Reading a nanobody's interface with a bacterial KH domain, edit by edit

The target is a KH domain-containing protein from an Acidimicrobiaceae bacterium.

Target sequence: MSDEQDFNTVEPEPTQAINLLTYLGHSMVSANEAVEVEWTRTGNTVKFTVYVPSADMGKVIGKGGRIANAIRTLVRVAGAKDGVETSVEFSEAR

Starting nanobody (the binder): QVQLVESGGGLVQTGGSLRLSCAASGRTSSVYSMGWFRQAPGKEREFVSSIRLRSGLTFYANSVKGRFTISRDNAKNTVYLQMNSLKAEDTAVYYCAAGTSAGVVQLTPRRADYWGQGTQVTVSS

A model of the two together, with the target as the first chain:
Amino acid sequence: MSDEQDFNTVEPEPTQAINLLTYLGHSMVSANEAVEVEWTRTGNTVKFTVYVPSADMGKVIGKGGRIANAIRTLVRVAGAKDGVETSVEFSEAR
Amino acid sequence: QVQLVESGGGLVQTGGSLRLSCAASGRTSSVYSMGWFRQAPGKEREFVSSIRLRSGLTFYANSVKGRFTISRDNAKNTVYLQMNSLKAEDTAVYYCAAGTSAGVVQLTPRRADYWGQGTQVTVSS
């Protein structure tokens, strides 16, 4: 019945930051299924990359970067609840 | 590496329910996400649902939200897709997929490292 190998390794994910950033990314673009979110972790810092279609990049960045910075601020708050520092980068969809 | 075996496909009437299973074996500790894709004849493989195995976070295609539920049993290295309120347009081969990158939030075809052989689901009126 039990397998000798598990899916599971005991490493907490930054779940609140993931959930918030994914929600924000999908809410802001016309074809929200084209928004992908990836993250990497180094120590206590989680770096998110949000891949956004070129046509929607302006919506996500905003004038003078104001929208991107607001997103970063909200994700920072969520990341604090996960016990991590965060950074968010926006790149063109692959 | 990792082998994925789907089961539970079959013929079902419109409005019916079906539960797919995907059992993983091999180096399953390297798997961070599993999910389901489907491909109807003459169409491209499309995302159905995925689950992050550590947190349980789930993702669904808009066409199946409210009708399909993905779940996991990590002790059995198995994920399930409960399909309710089935429609003719759900007819397809359903493929299980697994990703080994912790940082990929929603599984995608290009980020799926392992695939099962597929199980046929046919929905008839």
């Amino acid at each position: 019945m039990s397998d000798e190998q598990d899916f599971n390794t005991v490493e907490p994910e930054p779940t609140q930051a993931i959930n918030l950033l994914t929600y924000l990314g999908h809410s802001m673009v016309s074809a929200n299924e084209a928004v992908e979110v990836e993250w990497t972790r180094t120590g206590n810092t989680v770096k998110f990359t949000v891949y956004v279609p070129s046509a929607d990049m302006g919506k996500v960045i905003g004038k003078g970067g104001r929208i991107a910075n607001a997103i970063r601020t909200l994700v920072r708050v969520a990341g604090a609840k996960d016990g991590v520092e965060t950074s968010v980068e926006f790149s063109e969809a692959r | 590496q990792v082998q994925l075996v789907e089961s539970g496909g079959g013929l079902v009437q419109t409005g019916g329910s079906l539960r797919l299973s995907c059992a993983a074996s091999g180096r399953t500790s390297s798997v961070y996400s599993m999910g389901w894709f489907r491909q109807a004849p003459g169409k491209e493989r499309e995302f159905v649902s995925s689950i992050r195995l550590r947190s349980g976070l789930t993702f669904y295609a808009n066409s199946v939200k409210g009708r399909f539920t993905i779940s996991r049993d990590n002790a059995k290295n198995t994920v399930y897709l409960q399909m309710n309120s089935l429609k003719a347009e759900d007819t397809a081969v359903y493929y299980c997929a697994a990703g080994t990158s912790a940082g990929v939030v929603q599984l995608t075809p290009r980020r799926a490292d392992y695939w099962g052989q597929g199980t046929q689901v046919t929905v008839s009126s």

Every structure and every effect described here is computed, a prediction at the binding interface rather than a laboratory measurement; residues are numbered sequentially along each chain.

Variant 1. Should I expect R54W to leave binding to the target intact, or change it? R54 sits in the binder's CDR2 loop. It forms a salt bridge with the target's E11, hydrogen-bonds to that residue's backbone, and packs against V10, E11 and E13.

Prediction: Change it, for the better. W54 gives up the salt bridge but lies against a longer stretch of the target, T9 through E13, and hydrogen-bonds to the backbone of T9. The binder's V31 also gains a backbone-to-backbone hydrogen bond with the target's N8. A likely reason is that the broad aromatic ring covers more of this loop than arginine did. R54W is carried forward.

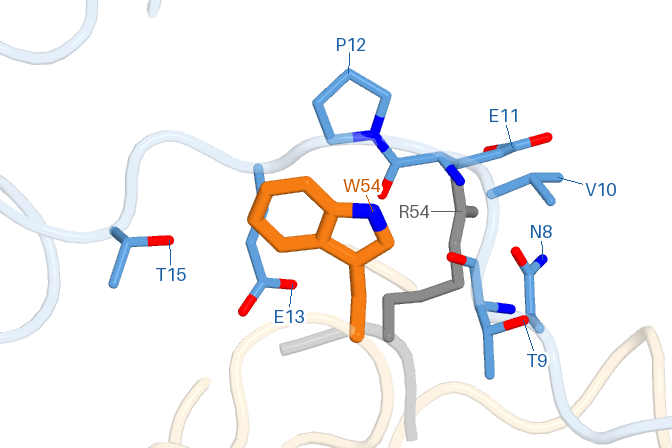
Close-up of R54W, with the old side chain in gray, the new one in orange and the target's residues, including T9, E11 and E13, in blue. These views use one predicted model apiece and draw its polar contacts as dashes; the discussion ignores those that don't recur across predictions.

Variant 2. Consider G103F, made on the best design so far. Does it raise, lower, or preserve binding to the target? G103 is in CDR3, where its backbone pairs with the backbone of the target's W39. Glycine has no side chain to add to that.

Prediction: Lowers it, by a large margin. The backbone pairing survives and F103 even packs on W39, so the listed contacts do not explain the drop. Perhaps a bulky side chain is poorly accommodated here. The edit is dropped.

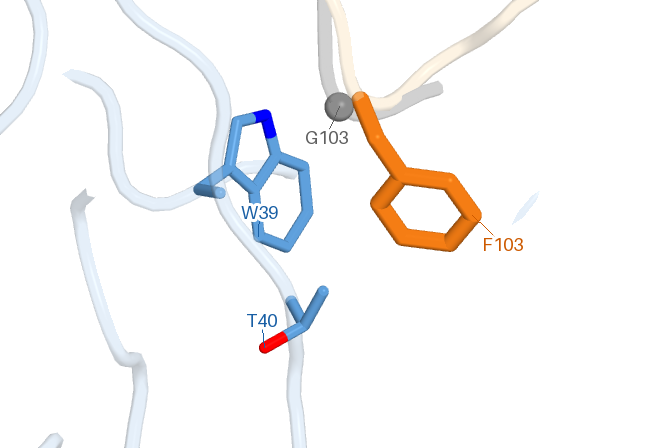
Close-up of G103F beside the target's W39 and T40.

Variant 3. Explain how S101A+Q106P changes binding to the target. Both positions are in CDR3. S101 has no steady contact with the target, and Q106 only grazes H26.

Prediction: It boosts binding. A101 still touches nothing steadily, and P106 makes only slight contact with the target's V35 and E36. The changes around them are mixed: the binder's R52 and V105 now pack on W39, while V105 leaves I18 and V37, and A102 loses a backbone hydrogen bond to W39. These contacts do not clearly account for the gain, and the two edits are not separated, so neither earns the credit alone. Both are carried forward.

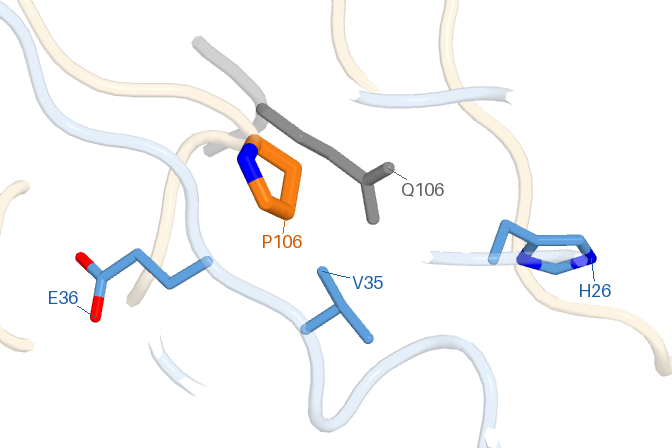
Close-up of Q106P near the target's H26, V35 and E36.

Variant 4. Should I expect A102I to leave binding to the target intact, or change it? A102, also in CDR3, has only a glancing contact with the target's W39.

Prediction: Leave it intact. I102 brushes E11 as well as W39, but backbone hydrogen bonds from the binder's S29 to D6 and from V31 to N8 disappear. The extra greasy bulk finds little to rest on, which may be why it brings no gain. The best design so far stays as it was.

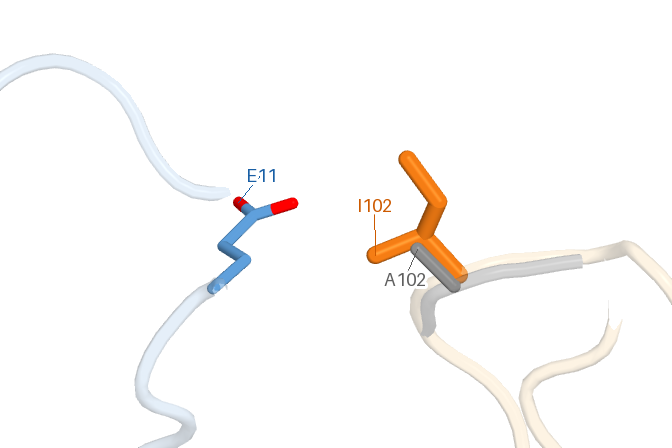
Close-up of A102I near the target's E11.

Variant 5. Consider G103Y. Does it raise, lower, or preserve binding to the target? The glycine is still paired, backbone to backbone, with the target's W39.

Prediction: Lowers it. Y103 keeps that pairing and packs on W39, much as F103 did, while the binder's N74 and N77 lose their packing on T9 and D6. Again the new ring contact does not pay off, which fits the idea that a large aromatic side chain is unwelcome here. The edit is not kept.

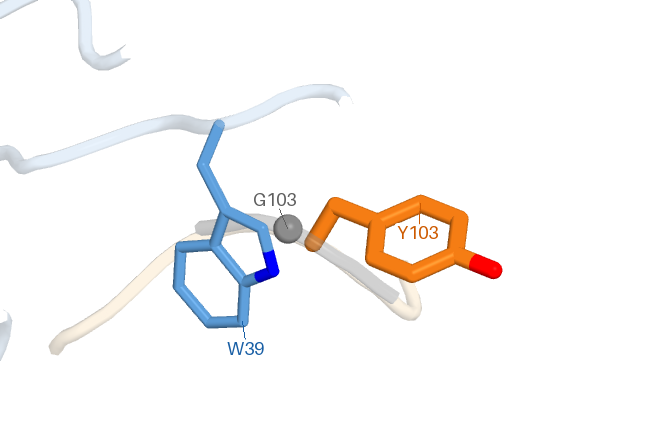
Close-up of G103Y beside the target's W39.

Variant 6. Explain how W54R+G103N changes binding to the target. W54 packs on the target's T9, E11, P12 and E13 and hydrogen-bonds to the backbone of T9. G103 has its backbone pairing with W39.

Prediction: It leaves binding as is. R54 keeps packing only on E11. N103 retains the backbone pairing, packs on W39 and adds side-chain hydrogen bonds to it. Gains at 103 may offset losses at 54, but with both edits made together that remains a guess. The best design so far is unchanged.

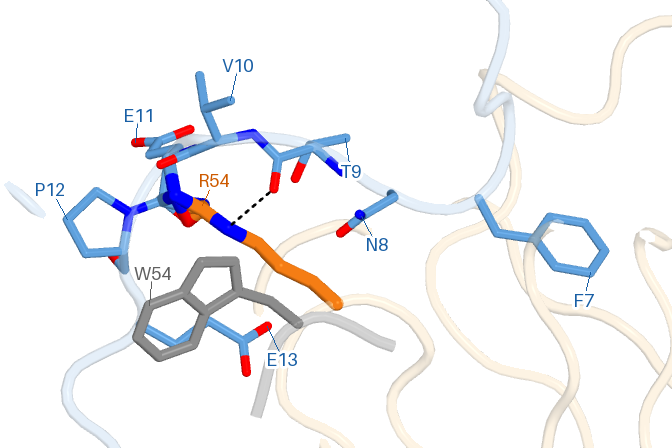
Close-up of W54R along the target's loop, including T9, E11, P12 and E13.

Variant 7. Should I expect L53E to leave binding to the target intact, or change it? L53, in CDR2, packs on the target's F7.

Prediction: Change it, for the worse. E53 has no steady contact with the target, and the binder's A24 and T28 also lose their packing on F7. The likely reason is simple: a charged side chain is a poor partner for a greasy phenylalanine. Leucine stays.

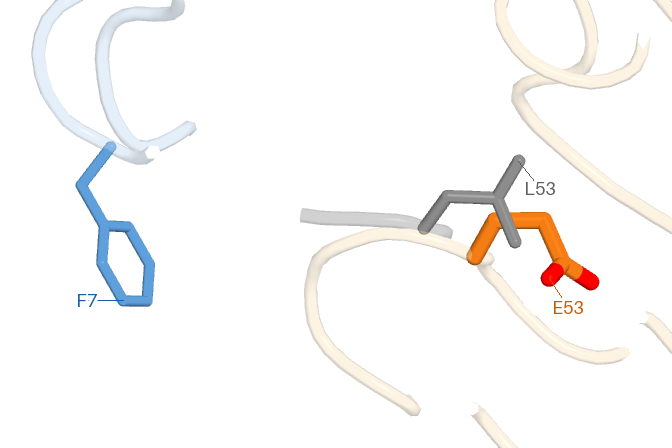
Close-up of L53E beside the target's F7.

Variant 8. Consider R110D. Does it raise, lower, or preserve binding to the target? R110, in CDR3, forms a salt bridge with the target's E36, although it also sits near the like-charged R94.

Prediction: Lowers it, by a large margin. The model cannot place this variant on the target with confidence, so its contacts cannot be read. The edit swaps a positive charge for a negative one near E36, so attraction probably turns to repulsion there. Arginine stays.

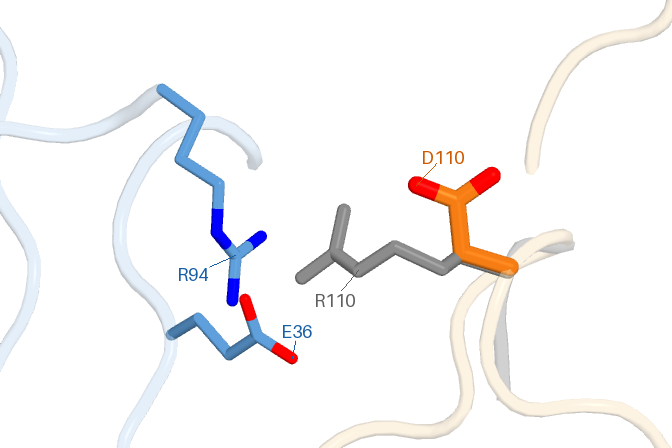
Close-up of R110D, laid onto the earlier design's pose, near the target's E36 and R94.

Variant 9. Explain how T28A changes binding to the target. T28, in CDR1, hydrogen-bonds to the backbone of the target's Q5 and D6 and packs on F7.

Prediction: It leaves binding as is. A28 still packs on F7, but its hydrogen bonds are gone, as are several to N8 from the neighboring S29, V31 and Y32. The retained contact with F7 may matter more than the lost polar ones. With no predicted gain, the edit is not adopted.

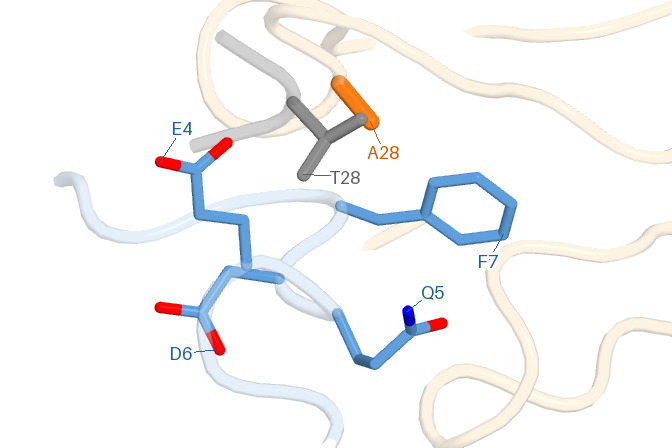
Close-up of T28A near the target's E4, Q5, D6 and F7.

Variant 10. Should I expect W54R+R110G to leave binding to the target intact, or change it? W54 covers the target's T9, E11, P12 and E13; R110 holds its salt bridge with E36.

Prediction: Change it, for the worse. R54 packs on N8, T9, E11 and E13, so it still has plenty to touch, whereas G110 has no steady contact. Losing the positive charge opposite E36 is a plausible part of the cost, but the pair does not show how much each edit contributes. Neither is kept.

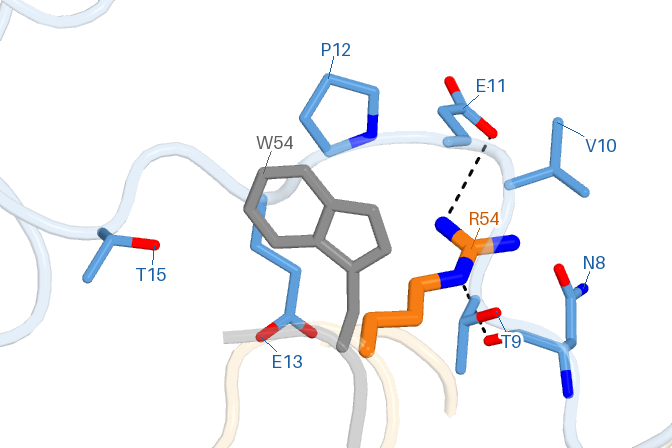
Close-up of W54R near the target's N8, T9, E11 and E13.

Variant 11. Consider V105Y. Does it raise, lower, or preserve binding to the target? V105, in CDR3, pairs backbone to backbone with the target's V37 and packs on W39.

Prediction: Lowers it, by a large margin. Y105 keeps the pairing and packs on I18, T22 and W39, more than valine touched. Meanwhile, CDR1 loses hydrogen bonds from T28 and S29 to Q5, D6 and N8. The larger side chain may disturb the fit elsewhere, though the contacts alone do not prove it. Valine stays.

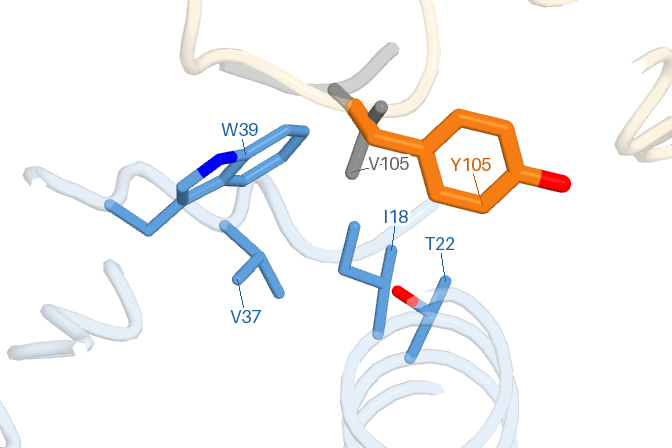
Close-up of V105Y near the target's I18, T22, V37 and W39.

Variant 12. Explain how T28I+S29F changes binding to the target. T28 hydrogen-bonds to the backbone of Q5 and D6 and packs on F7. Its CDR1 neighbor S29 hydrogen-bonds to the backbone of E4, and its own backbone bonds with D6 and N8.

Prediction: It erodes binding. I28 packs on Q5, D6 and F7, and F29 packs on Q5 while keeping the backbone pairing with D6. The other hydrogen bonds of both residues vanish. Greasy side chains probably replace polar contacts poorly here, but the two edits cannot be told apart. Both are dropped.

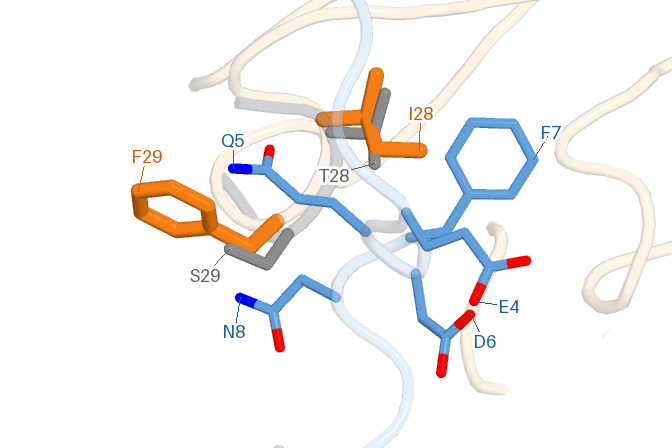
Close-up of T28I+S29F near the target's E4, Q5, D6, F7 and N8.

Variant 13. Should I expect Y32F to leave binding to the target intact, or change it? Y32, in CDR1, hydrogen-bonds to the target's N8 and E11 and packs on both.

Prediction: Leave it intact. F32 loses the hydroxyl group and its hydrogen bonds but still packs on N8 and E11. The aromatic ring therefore seems to matter more than the hydroxyl. The best design so far keeps its tyrosine.

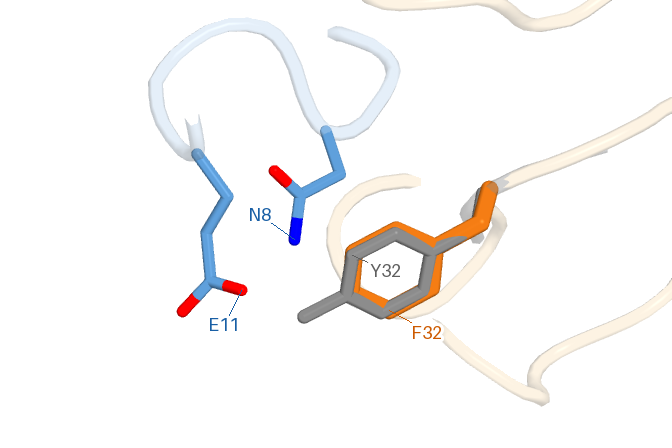
Close-up of Y32F beside the target's N8 and E11.

Variant 14. Consider R111E. Does it raise, lower, or preserve binding to the target? R111, in CDR3, forms salt bridges with the target's E36 and E38, and lies near the like-charged R94.

Prediction: Preserves it. This is surprising, since E111 loses both salt bridges and now sits close to the like-charged E36. Relief from the repulsion with R94 may compensate, but the contacts do not settle it. The arginine is retained.

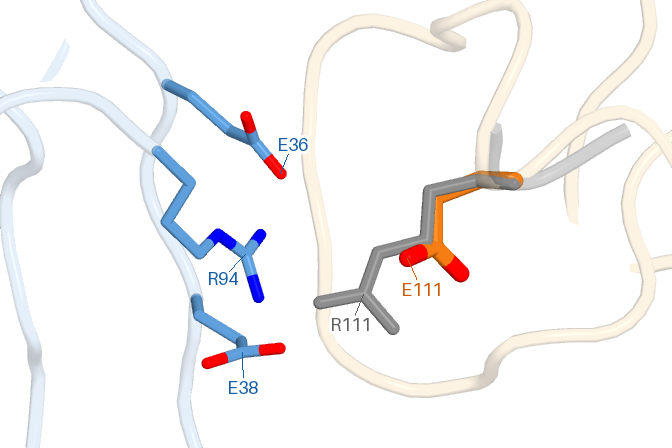
Close-up of R111E near the target's E36, E38 and R94.

Variant 15. Explain how V31Q changes binding to the target. V31, in CDR1, pairs backbone to backbone with the target's N8; its side chain has no listed contact.

Prediction: It erodes binding, severely. No trustworthy placement on the target emerges, so there are no new contacts to interpret. Exchanging a small greasy side chain for a longer polar one may upset the loop, but that is only an inference. Valine stays.

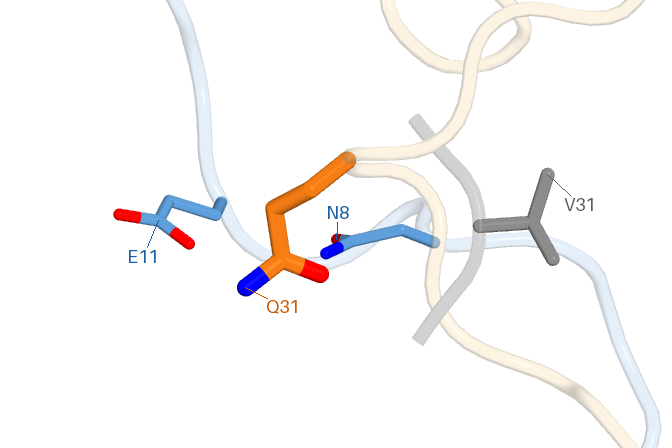
Close-up of V31Q, laid onto the earlier design's pose, near the target's N8 and E11.

Variant 16. Should I expect Y32V+R110F to leave binding to the target intact, or change it? Y32 packs on and hydrogen-bonds to the target's N8 and E11, while R110 forms the salt bridge with E36.

Prediction: Change it, much for the worse. Neither V32 nor F110 has a steady contact with the target. The variant gives up an aromatic ring at one position and a positive charge at the other, and both losses plausibly hurt, in unknown shares. Neither edit is kept.

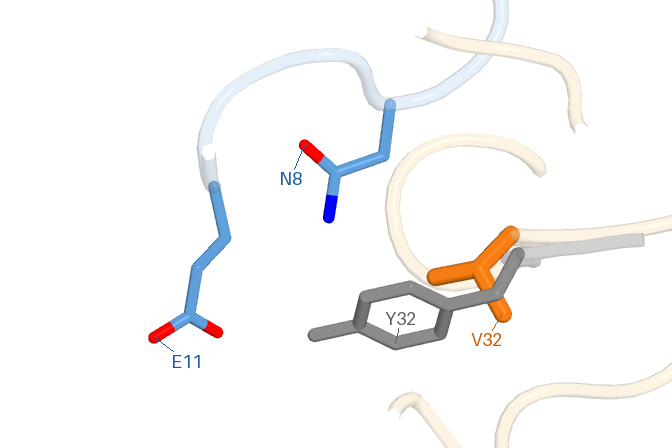
Close-up of Y32V beside the target's N8 and E11.

Variant 17. Consider Y32K. Does it raise, lower, or preserve binding to the target? Y32 still has its packing and hydrogen bonds with the target's N8 and E11.

Prediction: Lowers it. K32 merely grazes T9, and backbone hydrogen bonds from S29 and V31 to D6 and N8 are lost. The binder's N74 gains a hydrogen bond to N8, which does not make up the difference. A positive charge near E11 evidently does not replace the ring in this model. Tyrosine stays.

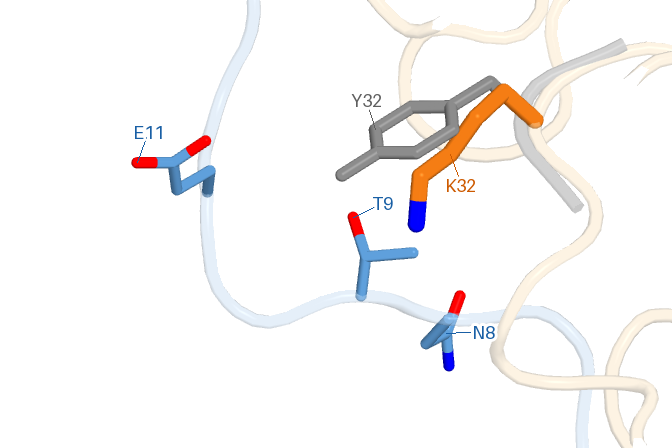
Close-up of Y32K near the target's N8, T9 and E11.

The overall best is the design carrying R54W, S101A and Q106P. It is predicted to bind far better than the starting nanobody, though confidence in its modelled interface is only moderate.

Final nanobody: QVQLVESGGGLVQTGGSLRLSCAASGRTSSVYSMGWFRQAPGKEREFVSSIRLWSGLTFYANSVKGRFTISRDNAKNTVYLQMNSLKAEDTAVYYCAAGTAAGVVPLTPRRADYWGQGTQVTVSS

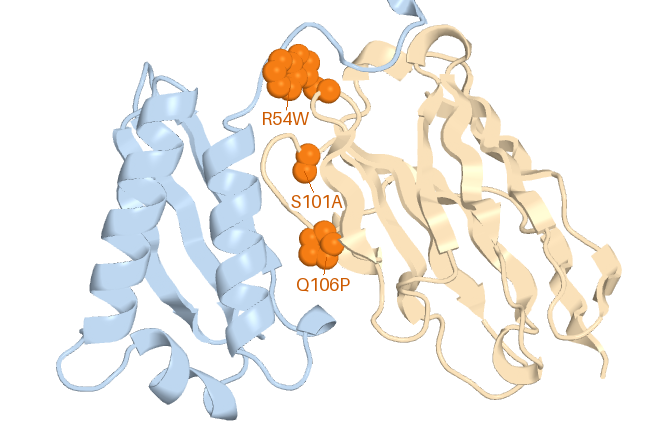
The whole final complex, with the target in pale blue, the binder in pale orange and the side chains that differ from the start as orange spheres.

What does this target want from a binder? The predictions favor a broad aromatic side chain at 54, lying along the target's T9 to E13 loop; arginine there did worse in the one direct comparison. They favor a greasy residue at 53 against F7, and an aromatic ring at 32 against N8 and E11, with or without its hydroxyl. At 28, a small side chain that still reaches F7 is enough. In CDR3, they favor a positive charge at 110 facing E36: every replacement there came with weaker predicted binding, though only R110D was tried alone. Position 111 looks more forgiving.

What should be avoided? The predictions speak against phenylalanine or tyrosine at 103, tyrosine at 105 and glutamine at 31. Asparagine at 103 was tolerated alongside W54R, but was never tested alone. S101A+Q106P is worth keeping as a pair, since nothing shows which edit helps. Above all, more contacts did not reliably mean stronger predicted binding: the rings at 103 and 105 gained packing and still lost out.